The binder covers a patch of a response regulator receiver protein from Calditrichota, made up of one face of a helix near the N-terminus, the neighbouring loops and the start of the C-terminal helix. Structures and outcomes alike are computed rather than measured, so each effect on binding reflects how a structure prediction model judges the interface.

The target sequence is: MASILFVDDDTQTLILAKLFMEKEGFIVHGCGDTQKARKVLEKNKIDLIITDVGLPGENGLQFYDWLQTQEAYKNIPVLFVSAHAVGFDEHLTKHRDRFIAKPLFFPDLISRLKKELNL

The starting binder, a 93-residue minibinder, is: RRRRRRRRGFDDDFDFEFRFRRRGEFREALRSYRKQAEQLLLYMKEEGIDREEYERFANIFEDLKERPPKDGDVELDYEAFKDFLDEMIEAVQ

Folding the sequences together gives this model.
């Protein structure tokens, strides 16, 4: 049973994510910010991370950079969720296939999760 | 004779740009909430949740979608969809 960390400051998005993904057999940890996300990572084995880019404070791209410095977490697949105003960030150029545009369509997101996890 | 620079012109341009940016943020959020409501209605239908409740929410959703988008305050449309989505979430939990 795969465990997903979903980081988004929109509570409705987190609730819908849990609703759709738990129906598919995933364990979902929803967090409103990256500090809570770090605590989840310390306490749980996470198989994939979905993070909103536009988080207040530390944004999802900065969070990703931090994950890459951590031996325990650097190999966890990461998908980025963003509104179309992200622009031409270096992360977008380098990791273009990992960006998913809002608004989310959870059936498509779940198909992508299964692909990333070889399920 | 000292010429008074129109600071109101500069401030008005700045306020105008700020107001446009805020509208854009609400429009993006509104698009997201509409999509979330649509998906939740699909979930209710597929899971066989109370047909009466599904039909009630589906009718509310159609009414919300038909509201004149541009004569309405984008912030008011956002609040209406947010409240509707919260009610639907409660019903499926």
């Amino acid at each position: 049973m795969a465990s997903i960390l979903f980081v988004d400051d929109d509570t409705q998005t987190l609730i819908l994510a849990k609703l759709f993904m738990e129906k598919e057999g995933f364990i979902v940890h929803g967090c409103g910010d990256t500090q809570k996300a770090r605590k989840v990572l310390e306490k749980n084995k996470i198989d994939l991370i979905i993070t909103d880019v536009g988080l207040p404070g530390e944004n999802g791209l900065q969070f990703y950079d931090w994950l890459q410095t951590q031996e325990a977490y650097k190999n966890i697949p990461v998908l980025f969720v963003s509104a179309h105003a992200v622009g031409f960030d270096e992360h977008l150029t380098k990791h273009r296939d990992r960006f998913i545009a809002k608004p989310l369509f959870f059936p498509d997101l779940i198909s992508r999760l299964k692909k990333e996890l070889n399920l | 004779r000292r010429r008074r620079r129109r600071r109101r012109g500069f401030d008005d341009d700045f306020d105008f740009e700020f107001r446009f940016r805020r509208r854009g943020e609400f429009r993006e959020a509104l698009r997201s909430y509409r999509k979330q409501a649509e998906q939740l209605l699909l979930y209710m239908k597929e899971e066989g949740i109370d047909r009466e409740e599904y039909e009630r929410f589906a009718n509310i959703f159609e009414d919300l979608k038909e509201r004149p988008p541009k004569d309405g305050d984008v912030e008011l449309d956002y609040e209406a969809f947010k409240d509707f989505l919260d009610e639907m979430i409660e019903a499926v939990q």

The target's helical face runs from Gln12 through Thr13, Ile15, Leu16, Leu19 and Phe20 to Lys23. Asp9 and Asp10 precede it, and nearby lie Ala83, His84 and the stretch from Lys102 to Pro107. The binder meets this surface with its first and third helices. Every replacement is in the binder, and each trial is built on and compared with the best design so far, the parent.

Trial 1 combines Tyr33Gln and Lys82Tyr. Tyr33, in the first helix, packs against and hydrogen bonds to target Asp10 and Gln12, while Lys82, in the third, only grazes Gln12. Once both are introduced, the predicted interaction strengthens greatly, and this variant becomes the parent. Gln33 keeps the hydrogen bond to Gln12 but lets go of Asp10. Tyr82 packs on Gln12 and makes a backbone hydrogen bond to it. A snugger fit around that glutamine may explain the gain, though neither replacement is isolated.

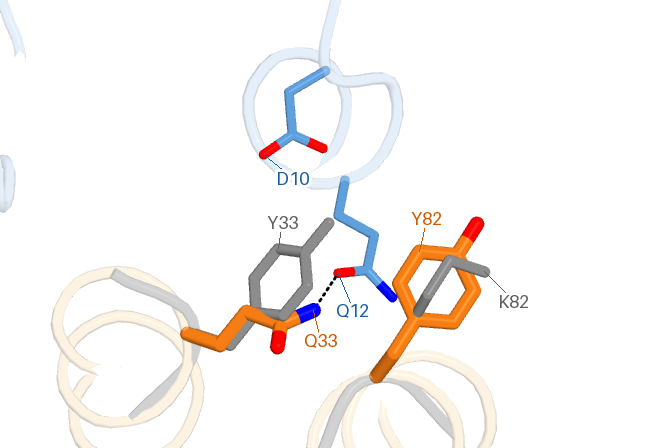
Tyr33Gln and Lys82Tyr near target Asp10 and Gln12, with old side chains gray, new ones orange and target residues blue. The close-ups each come from a single predicted structure, whose polar contacts are dashed; the description keeps to bonds found in a majority of the models.

Trial 2 makes Phe18Leu, at a loop position with no stable target contact, and Asp86Glu, at a third-helix residue that hydrogen bonds to target Gln12. Together they appear to disfavor binding strongly in the prediction. No reliable placement of the binder emerges. The longer acid could strain the hydrogen bond, or the phenylalanine could matter to the binder's own fold.

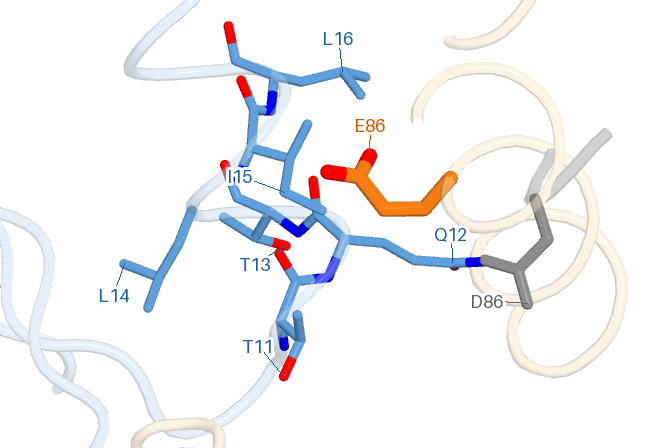
Asp86Glu, overlaid on the parent's pose, beside target residues Thr11 to Leu16.

Trial 3 brings Glu28Arg, Lys45Tyr and Pro68Ala. Glu28, in the first helix, brushes target Ala83 and His84, while Lys45 in that helix and Pro68 in a loop make no lasting contact. This variant is predicted to be a much worse binder than the parent. Its position on the target is uncertain, and such sparse original contacts do not explain why.

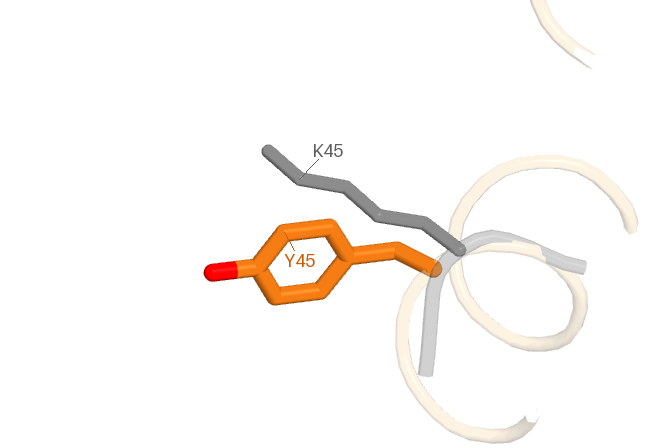
Lys45Tyr, overlaid on the parent's pose, with no target residue close enough to draw.

Trial 4 tests Gln36Leu, Glu53Ala and Tyr78Phe. Gln36, in the first helix, hydrogen bonds to target Thr13 and packs on Thr13 and Leu16. The other two, in the second and third helices, have no steady contact. Predicted binding trails the parent's by a wide margin, with no dependable pose. A leucine side chain cannot hydrogen bond to Thr13, which makes it the likeliest cause.

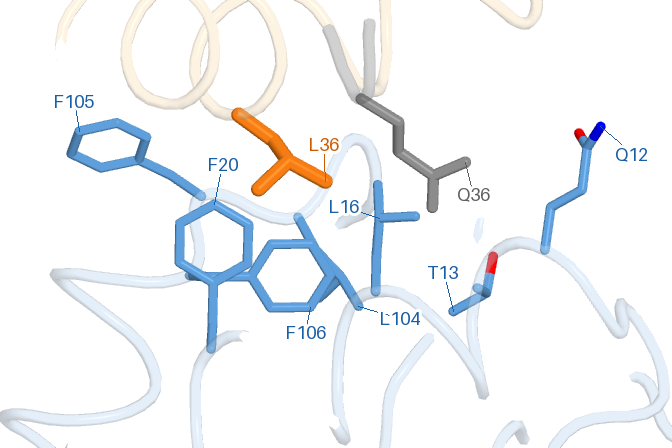
Gln36Leu, overlaid on the parent's pose, near target Thr13, Leu16 and Phe20.

Trial 5 pairs Gln39Ile with Ile89Tyr. Gln39, in the first helix, lies against target Phe20, Phe105 and Phe106 and hydrogen bonds to the backbone of Leu104 and Phe106. Ile89, in the third, packs on target Gln12, Ile15 and Leu16. With these in place, the modelled interaction weakens sharply, and the binder finds no convincing pose. Isoleucine lacks an amide to satisfy the target backbone, and tyrosine may be too bulky at 89.

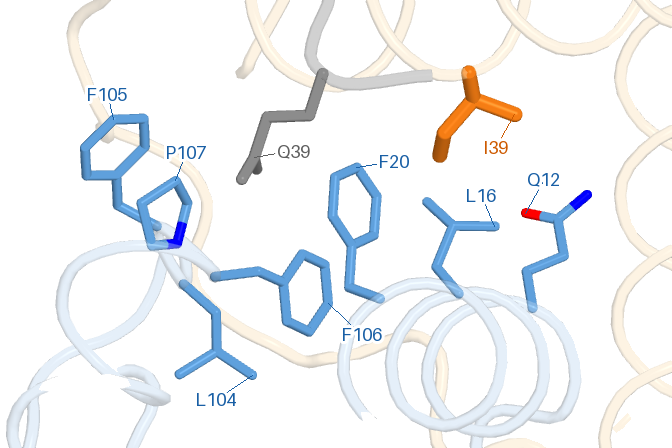
Gln39Ile, overlaid on the parent's pose, near target Phe20 and Leu104 to Pro107.

Trial 6 changes the first helix with Glu28Phe, Arg31His and Gln36Phe. Glu28 skims target Ala83 and His84, Arg31 skims Pro103, and Gln36 holds Thr13 and Leu16. The set is predicted to disfavor binding heavily. The docking is again unresolved. Like leucine, phenylalanine at 36 gives up the hydrogen bond, although the other replacements may contribute.

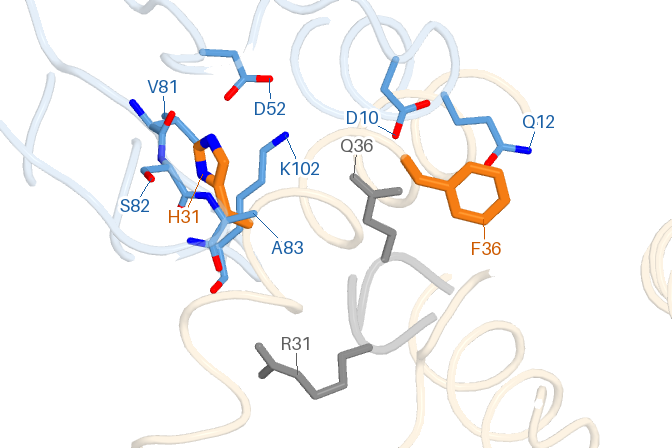
Gln36Phe and Arg31His, overlaid on the parent's pose, with target residues including Asp10, Gln12, Ala83 and Lys102.

Trial 7 combines Lys35Ala, Gln36Leu and Ile89Leu. Lys35, in the first helix, rests on target Pro103 and Phe105, Gln36 bonds to Thr13, and Ile89 sits on Gln12, Ile15 and Leu16. The variant is expected to bind far less well than the parent, and cannot be placed with confidence. Each variant lacking Gln36 has now lost ground, suggesting that its amide matters, but always alongside other changes.

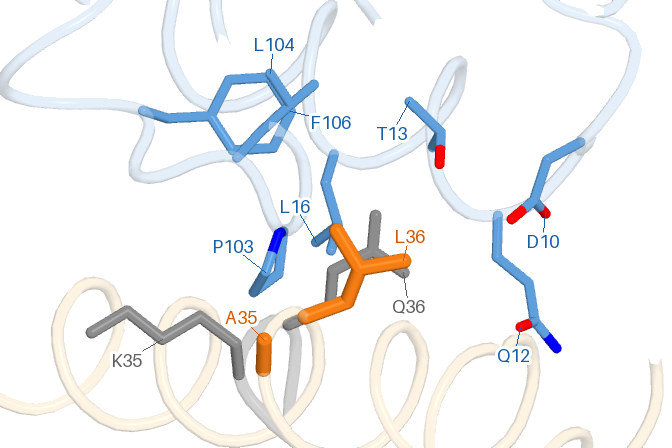
Gln36Leu and Lys35Ala near target Thr13, Leu16 and Pro103.

Trial 8 makes Phe18Met and Glu28Met, replacing the loop phenylalanine that has no steady contact and the glutamate at the edge of target Ala83 and His84. Computed binding falls far behind the parent's. The binder shifts on the target, Met18 makes no stable contact, and Met28 only grazes Ala83. Phe18 may support the binder's structure, or position 28 may prefer its acid, but the contacts cannot decide.

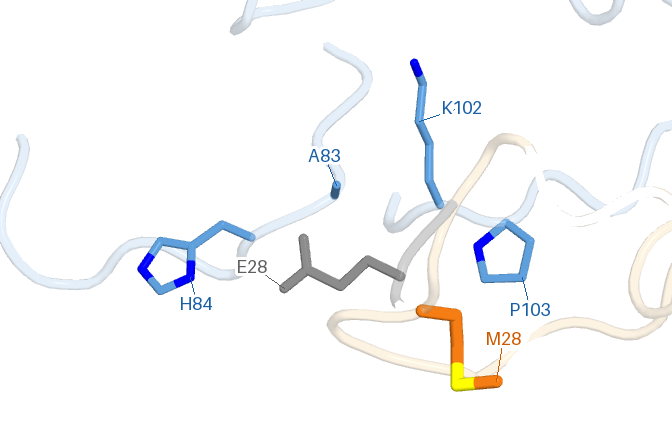
Glu28Met near target Ala83, His84, Lys102 and Pro103.

Trial 9 joins Arg19Lys, at a loop position without steady contact, to Gln39Asn, which shortens the amide that reaches the backbone of target Leu104 and Phe106. Once they are introduced, the predicted interaction weakens greatly. Lys19 finds no partner, while Asn39 keeps the backbone bonds and aromatic packing and adds target Leu16. Binder Leu40 now packs on Leu16, and binder Leu42 on Phe105 and Pro107, but Tyr82 loses its backbone bond to Gln12 and Ile89 leaves Leu16. The shorter amide may pull the first helix inward at the third's expense.

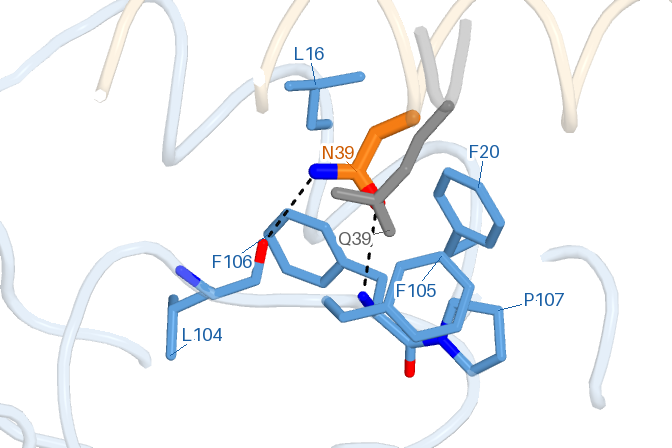
Gln39Asn among target Leu16, Phe20 and Leu104 to Pro107.

Trial 10 tests Glu17Arg, Arg19Lys and Gln33Lys. The two loop residues have no lasting contact, and Gln33 hydrogen bonds to target Gln12. Together they are predicted to favor binding strongly, and this variant becomes the parent. Lys33 keeps the bond to Gln12 and adds a salt bridge to target Asp10, Lys19 pairs with target Asp9, and Arg17 makes no steady contact. Matching this acidic loop with positive charge probably helps. Lys19 made no such bridge in trial 9, so its role seems to depend on context.

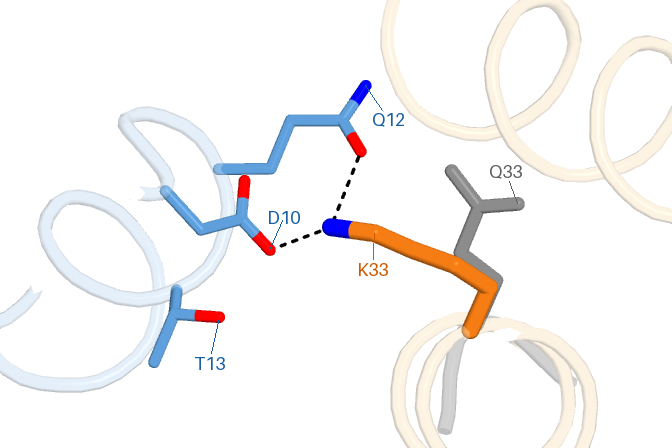
Gln33Lys beside target Asp10, Gln12 and Thr13.

Trial 11 makes Asp86Glu and Gln93Asp. Asp86 hydrogen bonds to target Gln12, and the C-terminal Gln93 lightly touches target Ile15. The variant is computed to be a far poorer binder than the new parent, with no trustworthy pose. An added charge beside a hydrophobic residue could be costly, but the longer acid at 86 is also a candidate.

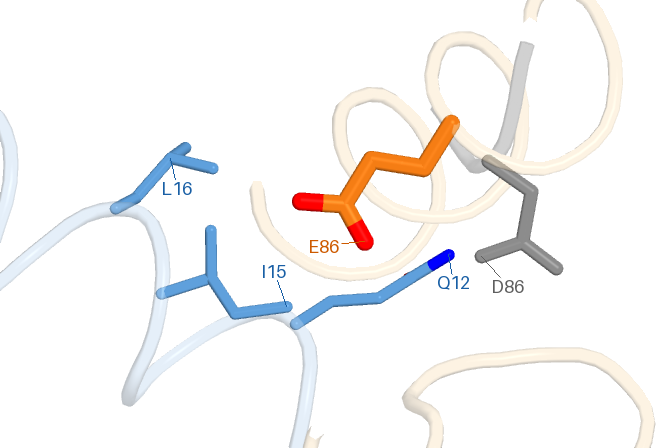
Asp86Glu, overlaid on the parent's pose, near target Gln12, Ile15 and Leu16.

Trial 12 combines Glu28Arg, Ile89Leu and Gln93Asp. In this parent, Glu28 packs on target Ala83 and His84 and hydrogen bonds to His84. Ile89 covers Gln12, Ile15 and Leu16, and Gln93 brushes Ile15. Predicted binding lags far behind the parent's, and the placement is uncertain. Reversing the charge at 28 could break the histidine contact, though the other changes might suffice.

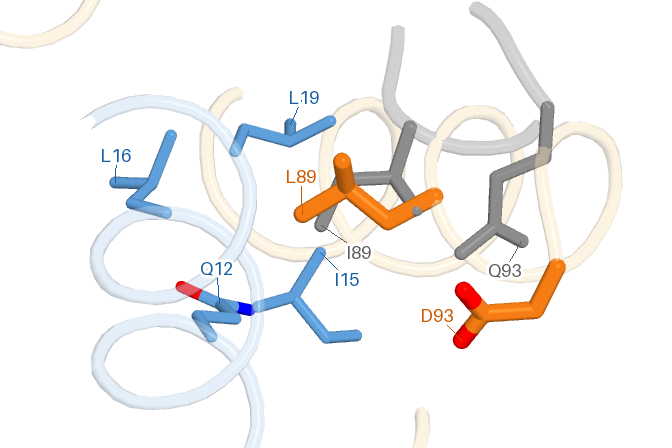
Ile89Leu and Gln93Asp near target Gln12, Ile15, Leu16 and Leu19.

Trial 13 pairs Ser32Asp with Asp86Glu. Ser32, in the first helix, packs on target Pro103, and Asp86 bonds to Gln12. With both introduced, the modelled interaction persists essentially unaltered, and the parent stays. Asp32 packs on target Lys102 instead, and Glu86 keeps the hydrogen bond. Either acid can apparently serve at 86, which shifts suspicion toward Phe18Leu in trial 2 and Gln93Asp in trial 11.

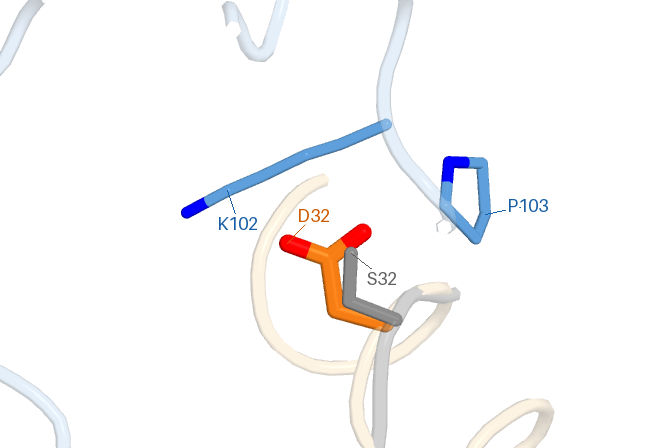
Ser32Asp beside target Lys102 and Pro103.

Trial 14 takes just Ile89Leu and Gln93Asp, altering the packing on target Gln12, Ile15 and Leu16 and the light touch on Ile15. The pair is predicted to disfavor binding strongly, and no reliable pose appears. Trial 12's loss therefore does not require Glu28Arg. Leucine's different branching may fit poorly, or Asp93 may be responsible, since each also occurs without the other in a much weaker prediction.

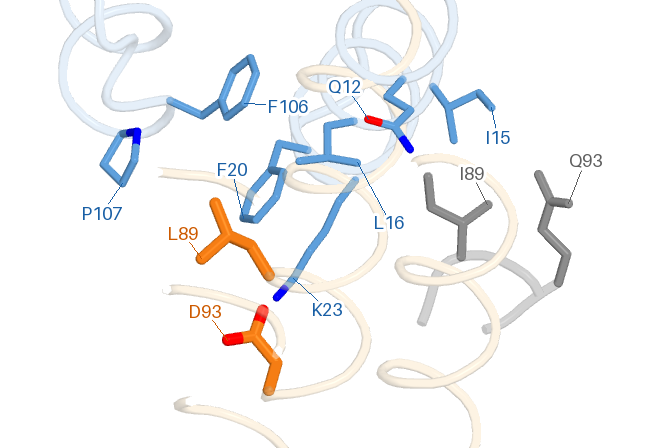
Ile89Leu and Gln93Asp, overlaid on the parent's pose, with target residues including Gln12, Ile15 and Leu16.

Trial 15 trims the first helix with Leu30Val, Arg31Ala and Lys35Ala. Leu30 has no steady contact, Arg31 grazes target Pro103, and Lys35 packs on Pro103 and Phe105. The variant is predicted to bind about as well as the parent, which is retained. Val30 stays out of the interface, and both alanines preserve their predecessors' contacts. The long basic side chains seem dispensable, so Lys35Ala probably did not drive trial 7's loss.

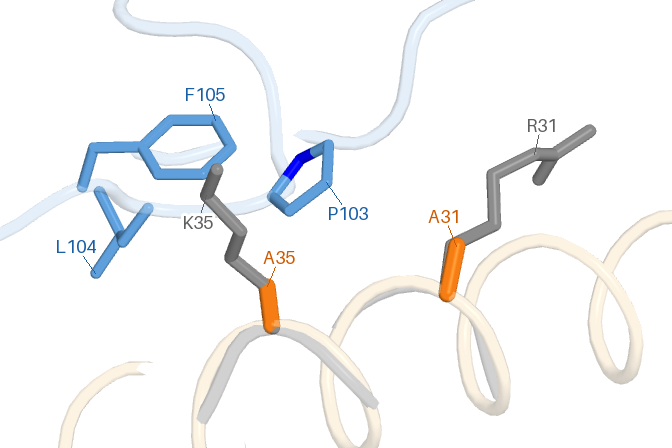
Lys35Ala and Arg31Ala near target Pro103, Leu104 and Phe105.

Trial 16 makes Gln39Thr, Tyr82Ile and Leu85Phe. Gln39 packs on target Phe20 and Phe105 and bonds to the Leu104 and Phe106 backbone, while Tyr82 and Leu85 press on Gln12 from the third helix. Expected binding falls well short of the parent's, with the docking unresolved. Threonine probably lacks glutamine's reach, and the packing around Gln12 may suffer too.

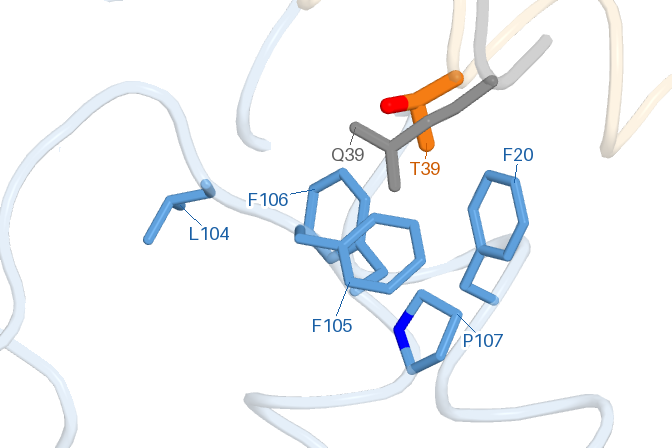
Gln39Thr, overlaid on the parent's pose, near target Phe20 and Leu104 to Pro107.

Trial 17 tests Glu28Ala, Glu47Lys and Gln93Arg. Glu28 engages target Ala83 and His84, Glu47 in the first helix forms a salt bridge with target Lys23, and Gln93 skims Ile15. Once they are introduced, the predicted interaction weakens drastically, leaving no credible pose. Lys47 would face a like charge and Ala28 cannot make the side-chain bond to His84, so either could contribute, as could Arg93.

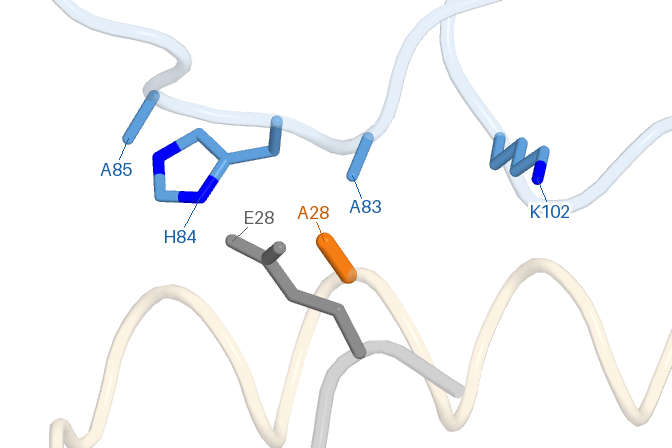
Glu28Ala, overlaid on the parent's pose, near target Ala83, His84, Ala85 and Lys102.

Trial 18 combines Leu40Glu, Tyr82Phe and Leu85Phe. Leu40, in the first helix, lightly contacts target Leu16, Leu19 and Phe20, while Tyr82 and Leu85 pack on Gln12. The set is computed to disfavor binding severely, and the binder has no well-defined placement. A carboxylate beside that hydrophobic patch is a plausible cause, though Phe85, shared with trial 16, may also crowd Gln12.

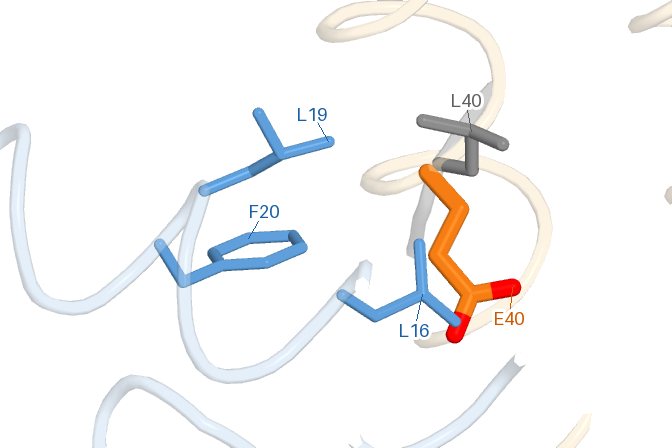
Leu40Glu facing target Leu16, Leu19 and Phe20.

The best design overall comes from trial 10. It carries Glu17Arg, Arg19Lys, Tyr33Lys (by way of glutamine) and Lys82Tyr, has a confidently modelled interface, and is predicted to bind far better than the start.

Its sequence is: RRRRRRRRGFDDDFDFRFKFRRRGEFREALRSKRKQAEQLLLYMKEEGIDREEYERFANIFEDLKERPPKDGDVELDYEAFYDFLDEMIEAVQ

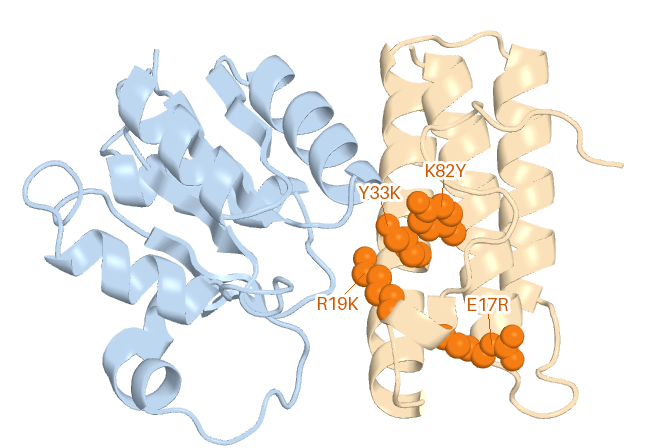
The final complex, with the target pale blue, the binder pale orange and side chains that differ from the start as orange spheres.

Since every trial changes several residues, the preferences at single positions remain inferences. The predictions favor lysines at binder positions 19 and 33 opposite target Asp9 and Asp10, and acids at 46 and 47 opposite target Lys23, with Glu28 beside target His84. They favor surrounding target Gln12 with Lys33, Tyr82, Leu85 and either acid at 86. Glutamines at 36 and 39 suit the central patch, where they pack on hydrophobic residues while bonding to target Thr13 and the backbone of Leu104 and Phe106. Binder Ile89 and Tyr43 cover the hydrophobic face running from target Ile15 to Phe20.

Binder positions 30 to 32 and 35 appear more forgiving. The predictions argue against hydrophobic or shorter substitutes for the central glutamines, reshaping Ile89, enlarging Leu85, placing charge at 40 or 93, and giving up the acids at 28 and 47. They also favor keeping Phe18, even though it makes no steady contact with the target.